The target is the bacterial ribosomal silencing factor RsfS.

Target sequence: MNNLDIAKAIGKAAQDKKASRLVIQDLRNRSDICDYQVVCSASSDRQTQAICSSIEEYLKKNLQVRPIAIEGKQTGHWILIDYGSVIVHVFLEEIRDYYALEDLWSDADLVHLED

Starting nanobody, numbered sequentially along the chain: QVQLVESGGGLVQAGGSLRLSCAVSGRLFLFYIIGWFRQAPGKEREFVAGIGWRGDDTYVADSAKGRFTISRDNAKNSVYLQMDSLKPEDTALYYCAALSATGIEISTRPEDYAYWGQGTQVTVSS

All structures and effects described here are a model's predictions and have not been checked by experiment.

## Variant 1

The binder's R27 forms a salt bridge with target D82 and hydrogen bonds to the backbone of I33 and G84. L28 grazes that patch, while T102 rests against target E71, G72, W78 and I79. What do R27→Y, L28→K and T102→S do?

Prediction: Binding weakens. K28 takes over the salt bridge, but Y27 lacks arginine's backbone bonds and the smaller S102 keeps only G72. Either loss could be responsible.

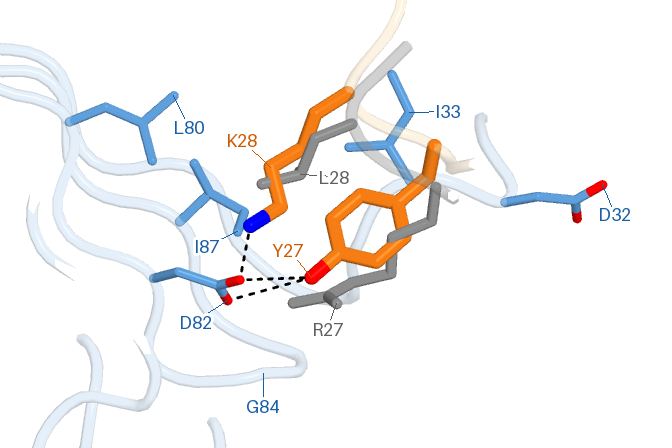
R27→Y and L28→K near target I33, D82 and G84, with old side chains gray, new ones orange and target residues blue. In every panel, a dashed line is a polar contact in that particular model; the text goes by what most predictions agree on, which may be fewer bonds.

## Variant 2

Binder Y32 brushes target E71, R54 bonds to the backbone of target Y99, and T102 lies against the W78 strand. How do Y32→F, R54→E and T102→H fare?

Prediction: They score below the working design. F32 packs on E71, but E54 has no stable contact, and H102 leaves W78 for G72 and T75. The ring may fit poorly where threonine sat.

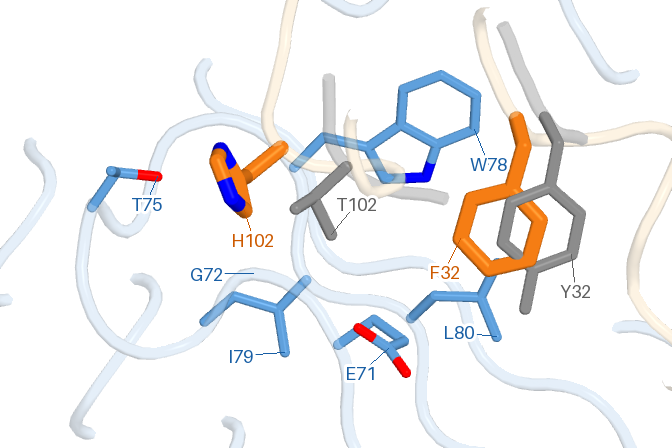
T102→H and Y32→F near target E71, T75 and W78.

## Variant 3

Binder R27 pairs with target D82, L30 sits against target I33, L104 and W105, and A101's backbone bonds to E71. What happens with R27→Q, L30→M and A101→D?

Prediction: Little changes, and the working design stays. Q27 loses the salt bridge but keeps the bonds to the I33 and G84 backbone, suggesting that these matter more than charge. M30 retains I33 and W105, and D101 bonds to target T75.

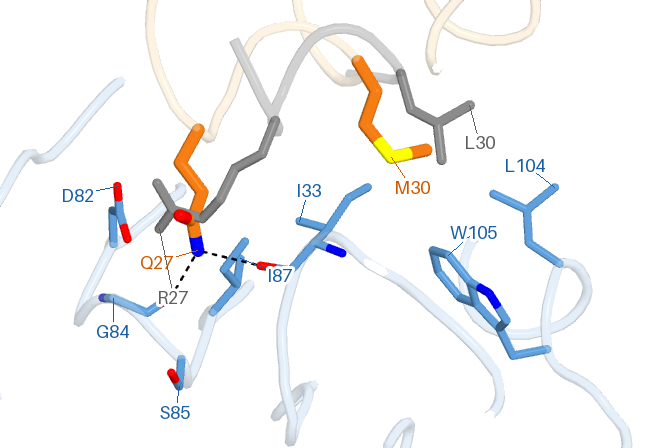
R27→Q and L30→M near target I33, D82, G84 and W105.

## Variant 4

Binder L30 covers hydrophobic target I33, L104 and W105, whereas L28 and E105 make only glancing contacts. What follows from L28→G, L30→S and E105→P?

Prediction: The modelled interaction gets much weaker, with no reliable placement of the binder. Stripping both leucines from CDR1 plausibly removes nonpolar surface and loosens the loop, though proline could also contribute.

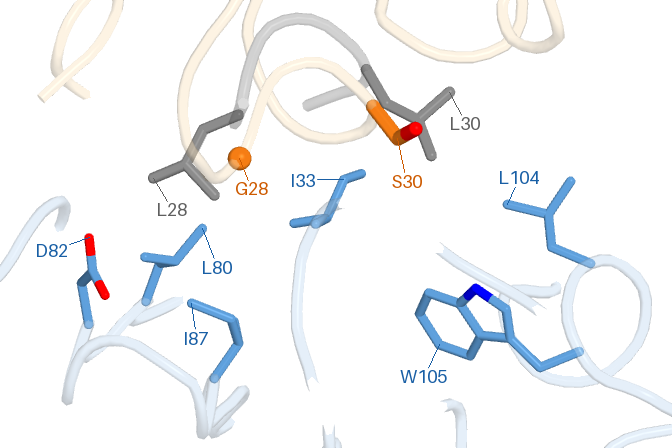
L30→S and L28→G near target I33, L104 and W105.

## Variant 5

Binder R27 reaches the target backbone at I33 and G84, Y32 skims E71, and I104 leans on helical I95 and Y99. What is the effect of R27→S, Y32→F and I104→L?

Prediction: Predicted affinity is lower. L104 reproduces isoleucine's contacts and F32 stays peripheral, so suspicion falls on S27, which bonds to D82 but seems too short to reach the target backbone.

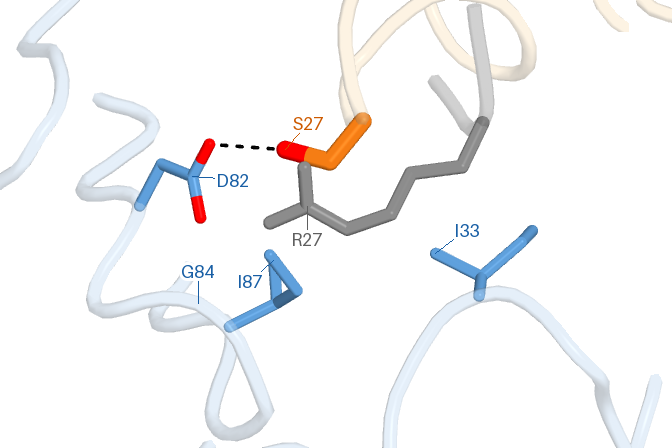
R27→S near target I33, D82 and G84.

## Variant 6

The binder's F31 nestles among target I33, L80, H89 and L101, while Y32 and S100 lightly touch E71. Where do F31→N, Y32→E and S100→T lead?

Prediction: The set is computed to be strongly unfavorable, leaving no trustworthy pose. Polar asparagine probably suits this largely hydrophobic site poorly, and E32 may repel E71.

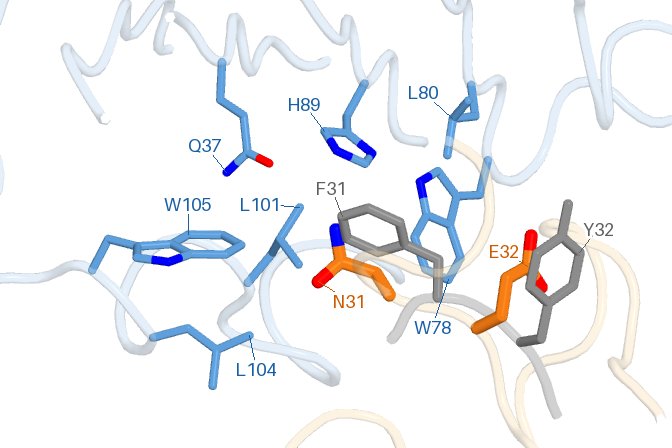
F31→N and Y32→E near target L80, H89 and L101.

## Variant 7

Binder F31 occupies the site by target L80 and L101, Y32 borders E71, and T102 lies against W78. What about F31→V, Y32→K and T102→I?

Prediction: This scores far below the working design, and the model cannot settle on a pose. Valine is nonpolar but may be too small to replace the ring, although the other mutations could share the blame.

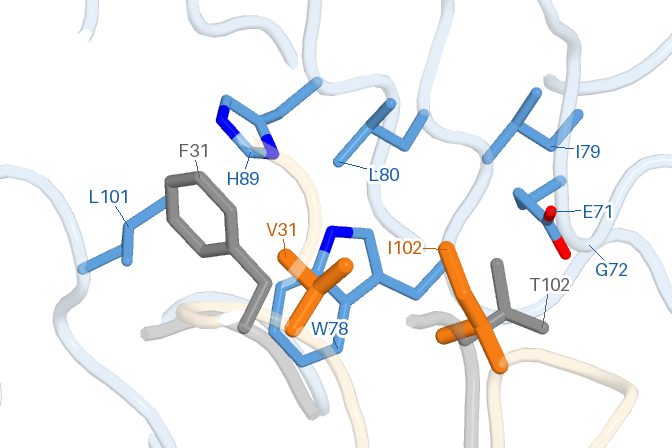
T102→I and F31→V near target W78, L80 and H89.

## Variant 8

In CDR3, A101's backbone bonds to target E71, G103 grazes W78 and Y99, and I104 contacts I95 and Y99. What do A101→P, G103→S and I104→L bring?

Prediction: Binding strengthens, and this becomes the working design. P101 packs on E71, L104 extends to target H77 and W78, and T102 gains a bond to the W78 backbone. Leucine lacked that reach in variant 5, so adding proline and removing glycine may hold the loop in a more suitable shape.

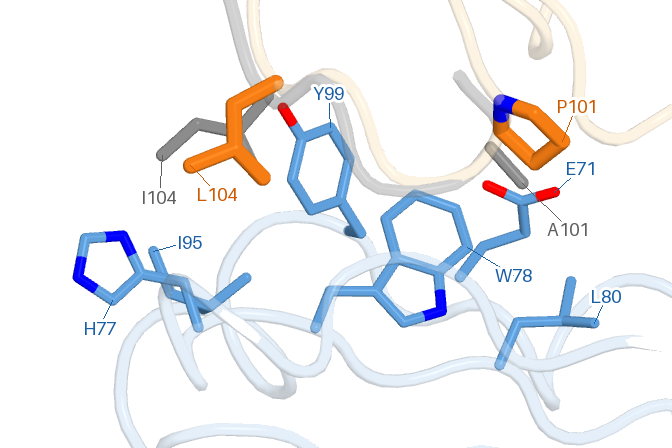
I104→L and A101→P near target E71, H77, W78 and Y99.

## Variant 9

Binder W53 lies against target W78, Y99, L101 and L104, while binder G55 and L99 have no lasting contact. Do W53→M, G55→L and L99→Q make a difference?

Prediction: The result is about level, so none is kept. M53 holds all of tryptophan's partners except L104, suggesting that a flexible nonpolar chain can cover much of this surface. L55 and Q99 stay clear of the target.

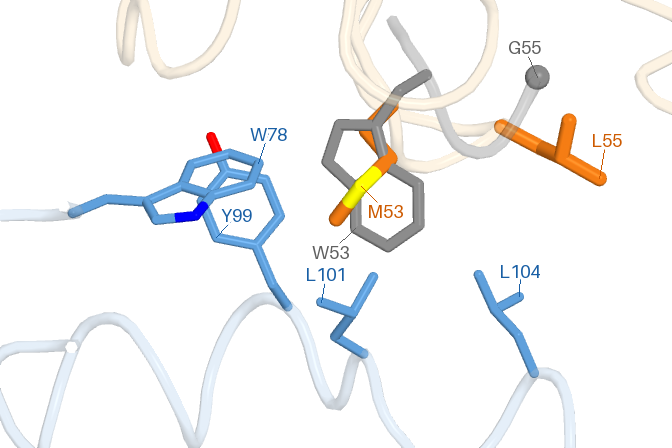
W53→M and G55→L with target W78, Y99, L101 and L104.

## Variant 10

Binder L28 now rests on target D82, P101 on E71, and L104 on H77, W78, I95 and Y99. How do L28→K, P101→N and L104→F compare?

Prediction: Predicted affinity is much lower, even though K28 forms salt bridges with E71 and D82. F104 loses H77, W78 and its backbone bond to Y99, and T102 loses its bond to W78. The added charge pairing apparently cannot offset a poorly seated CDR3.

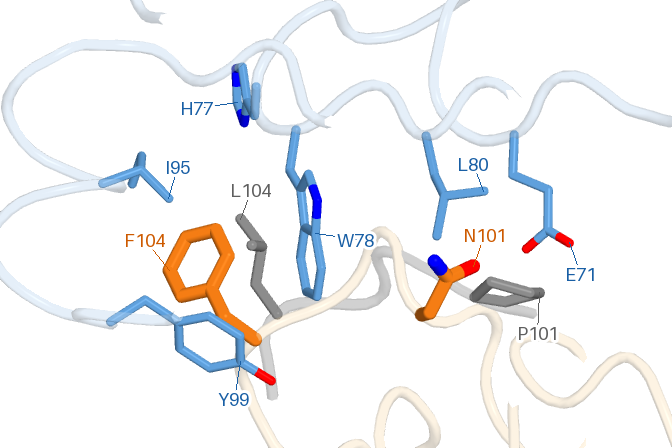
L104→F and P101→N near target E71, W78 and Y99.

## Variant 11

Binder L30 sits by target I33 and W105, S100 skims E71, and binder L104 spans the space between W78 and Y99. What comes of L30→W, S100→R and L104→W?

Prediction: The modelled interaction gets weaker. W30 adds no partners and R100 hardly engages E71. Like phenylalanine, W104 gives up H77 and W78, hinting that rings fit here less well than leucine.

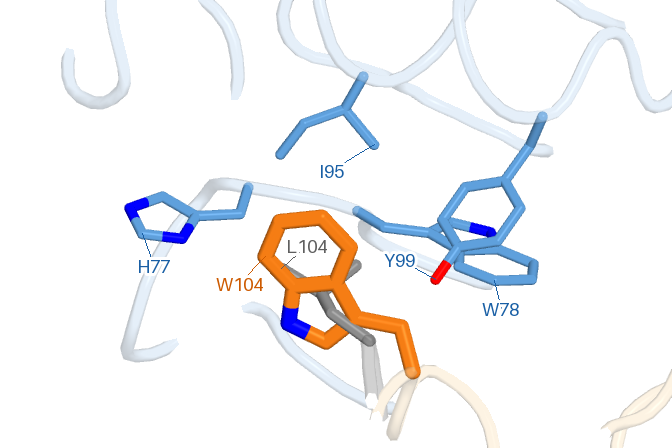
L104→W near target H77, W78, I95 and Y99.

## Variant 12

In the working design, the binder's Y32 has no stable contact with the target. What does Y32→L do alone?

Prediction: It is computed to be favorable and is carried forward. L32 makes no lasting contact either, so the contacts do not explain the gain.

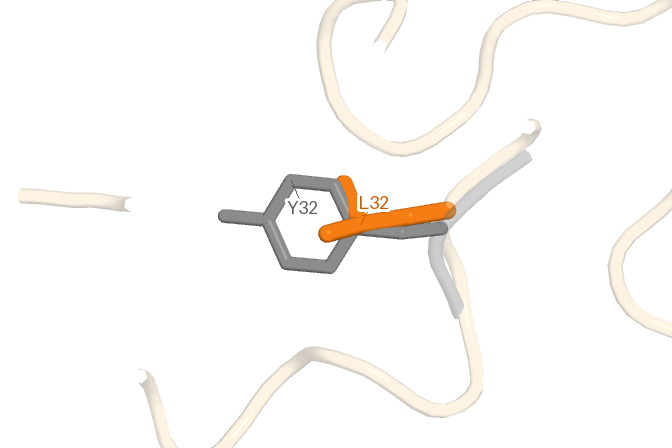
Y32→L, with no target residue close enough to draw.

## Variant 13

Binder W53 covers the patch around target W78 and Y99, S103 brushes W78, and E105 brushes Y99. What results from W53→M, S103→G and E105→P?

Prediction: Binding weakens. T102 loses its hold on target W78 and L80. Since M53 was tolerated in variant 9, the CDR3 mutations are likelier causes, perhaps by altering the backbone around T102.

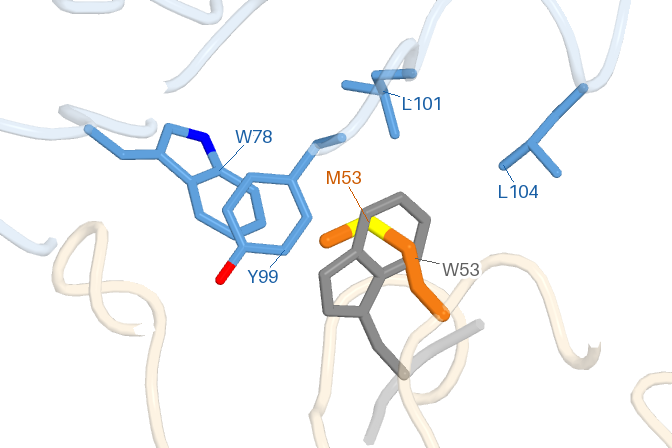
W53→M near target W78, Y99, L101 and L104.

## Variant 14

The binder's L99, in CDR3, has no steady partner on the target. What does L99→Q do by itself?

Prediction: Predicted affinity is essentially unchanged, and leucine stays. Q99 also remains out of contact, which probably explains why polarity matters little here.

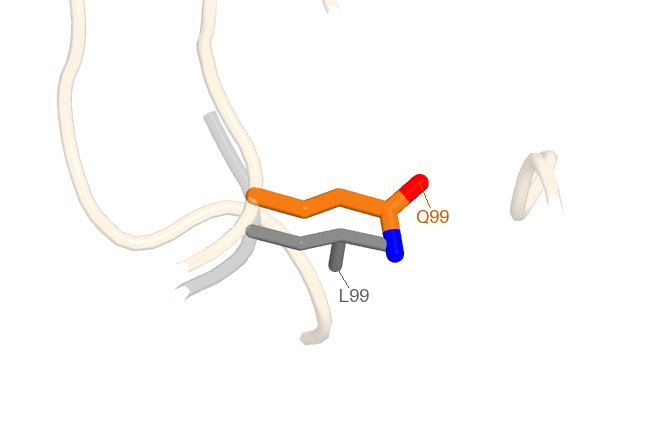
L99→Q, with no target residue near enough to show.

## Variant 15

Binder L30 contacts target I33 and W105, F31 sits among W78, L80, H89 and L101, and T102 bonds to the W78 backbone. How do L30→I, F31→P and T102→N fare?

Prediction: They score far below the working design, and the binder shifts. I30 moves to target W78 and L101, P31 meets only target L104, and N102 meets E71. Losing the phenyl ring may remove an anchor, though it is never changed alone.

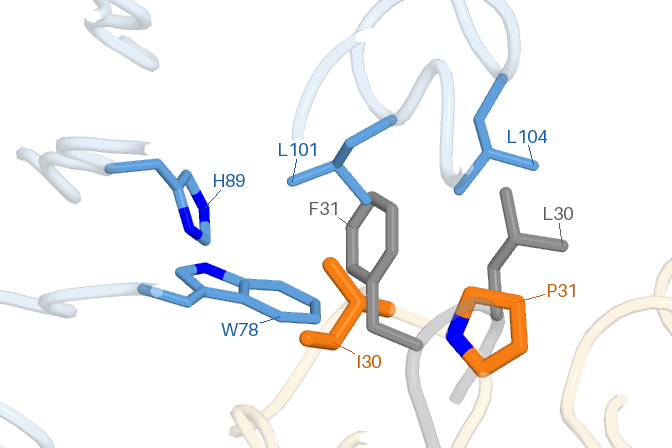
F31→P and L30→I near target W78, H89, L101 and L104, with the old binder laid onto the new pose.

## Variant 16

In CDR2, G52 and G55 make no stable contact, while R54 bonds to the backbone of target Y99. What happens with G52→N, R54→L and G55→L?

Prediction: The modelled interaction gets stronger, giving a new working design. N52 hydrogen bonds to target Y99, L54 packs on Y99, L101 and L104, and L55 on Y98 and Y99. W53 withdraws from W78, Y99 and L101, so the leucines seem to take over covering this hydrophobic helical surface. L55 made no contact in variant 9, suggesting that it depends on its neighbors.

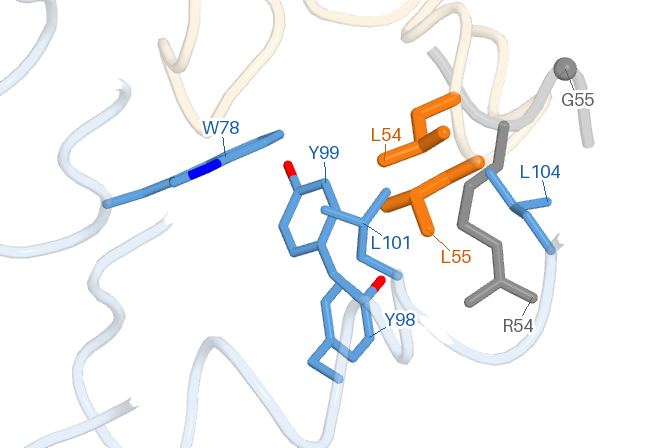
R54→L and G55→L near target Y98, Y99, L101 and L104.

## Variant 17

Binder L30 rests on target I33 and W105, while L54 and L55 cover the surface around target Y99. What is the effect of L30→I, L54→R and L55→I?

Prediction: The combination is computed to be unfavorable. I30 keeps leucine's partners, but R54 only grazes Y99 and A100, I55 loses contact, and N52's bond disappears. W53 returns to W78 and Y99, apparently without making up for the lost leucine packing.

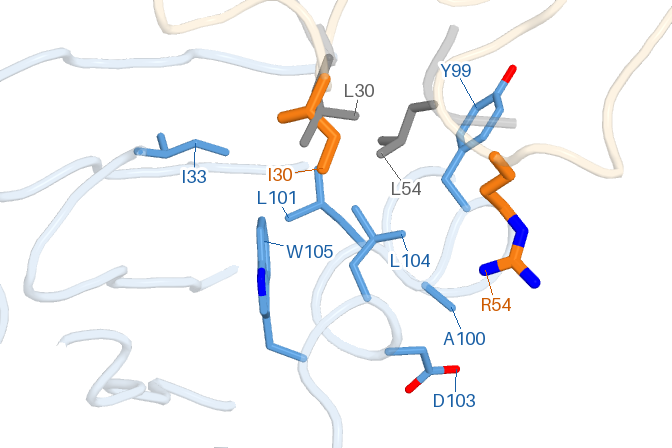
L54→R and L30→I near target I33, Y99, L101 and W105.

## The final design

Variant 16 is the best overall, scoring far above the start with a confidently predicted interface. It carries Y32→L, G52→N, R54→L, G55→L, A101→P, G103→S and I104→L.

Final sequence: QVQLVESGGGLVQAGGSLRLSCAVSGRLFLFLIIGWFRQAPGKEREFVAGINWLLDDTYVADSAKGRFTISRDNAKNSVYLQMDSLKPEDTALYYCAALSPTSLEISTRPEDYAYWGQGTQVTVSS

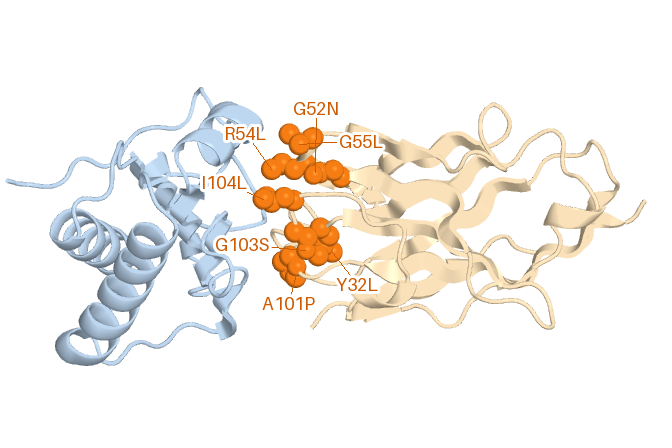
The final complex, with the target pale blue, the binder pale orange and side chains that differ from the start as orange spheres.

## What RsfS wants from a binder

In CDR1, the predictions favor a long hydrogen-bond donor at 27, arginine or glutamine, reaching the backbone of target I33 and G84. Position 30 suits leucine or methionine against I33 and W105, and 31 suits phenylalanine among W78, L80, H89 and L101. Leucine is preferred to tyrosine at 32, for unclear reasons.

In CDR2, they favor leucines at 54 and 55 on the target's helical surface around Y98, Y99 and L101, with N52 and D57 hydrogen bonding to the tyrosines. In CDR3, they favor P101 against target E71, T102 bonded to the W78 backbone, serine at 103, and leucine at 104 bridging W78 and Y99.

Most mutations came in groups, so individual roles remain inferences. Still, the predictions argue against replacing F31 or T102, shortening 27 to serine, stripping the CDR1 leucines, putting rings at 104, or trading close nonpolar packing for extra charge.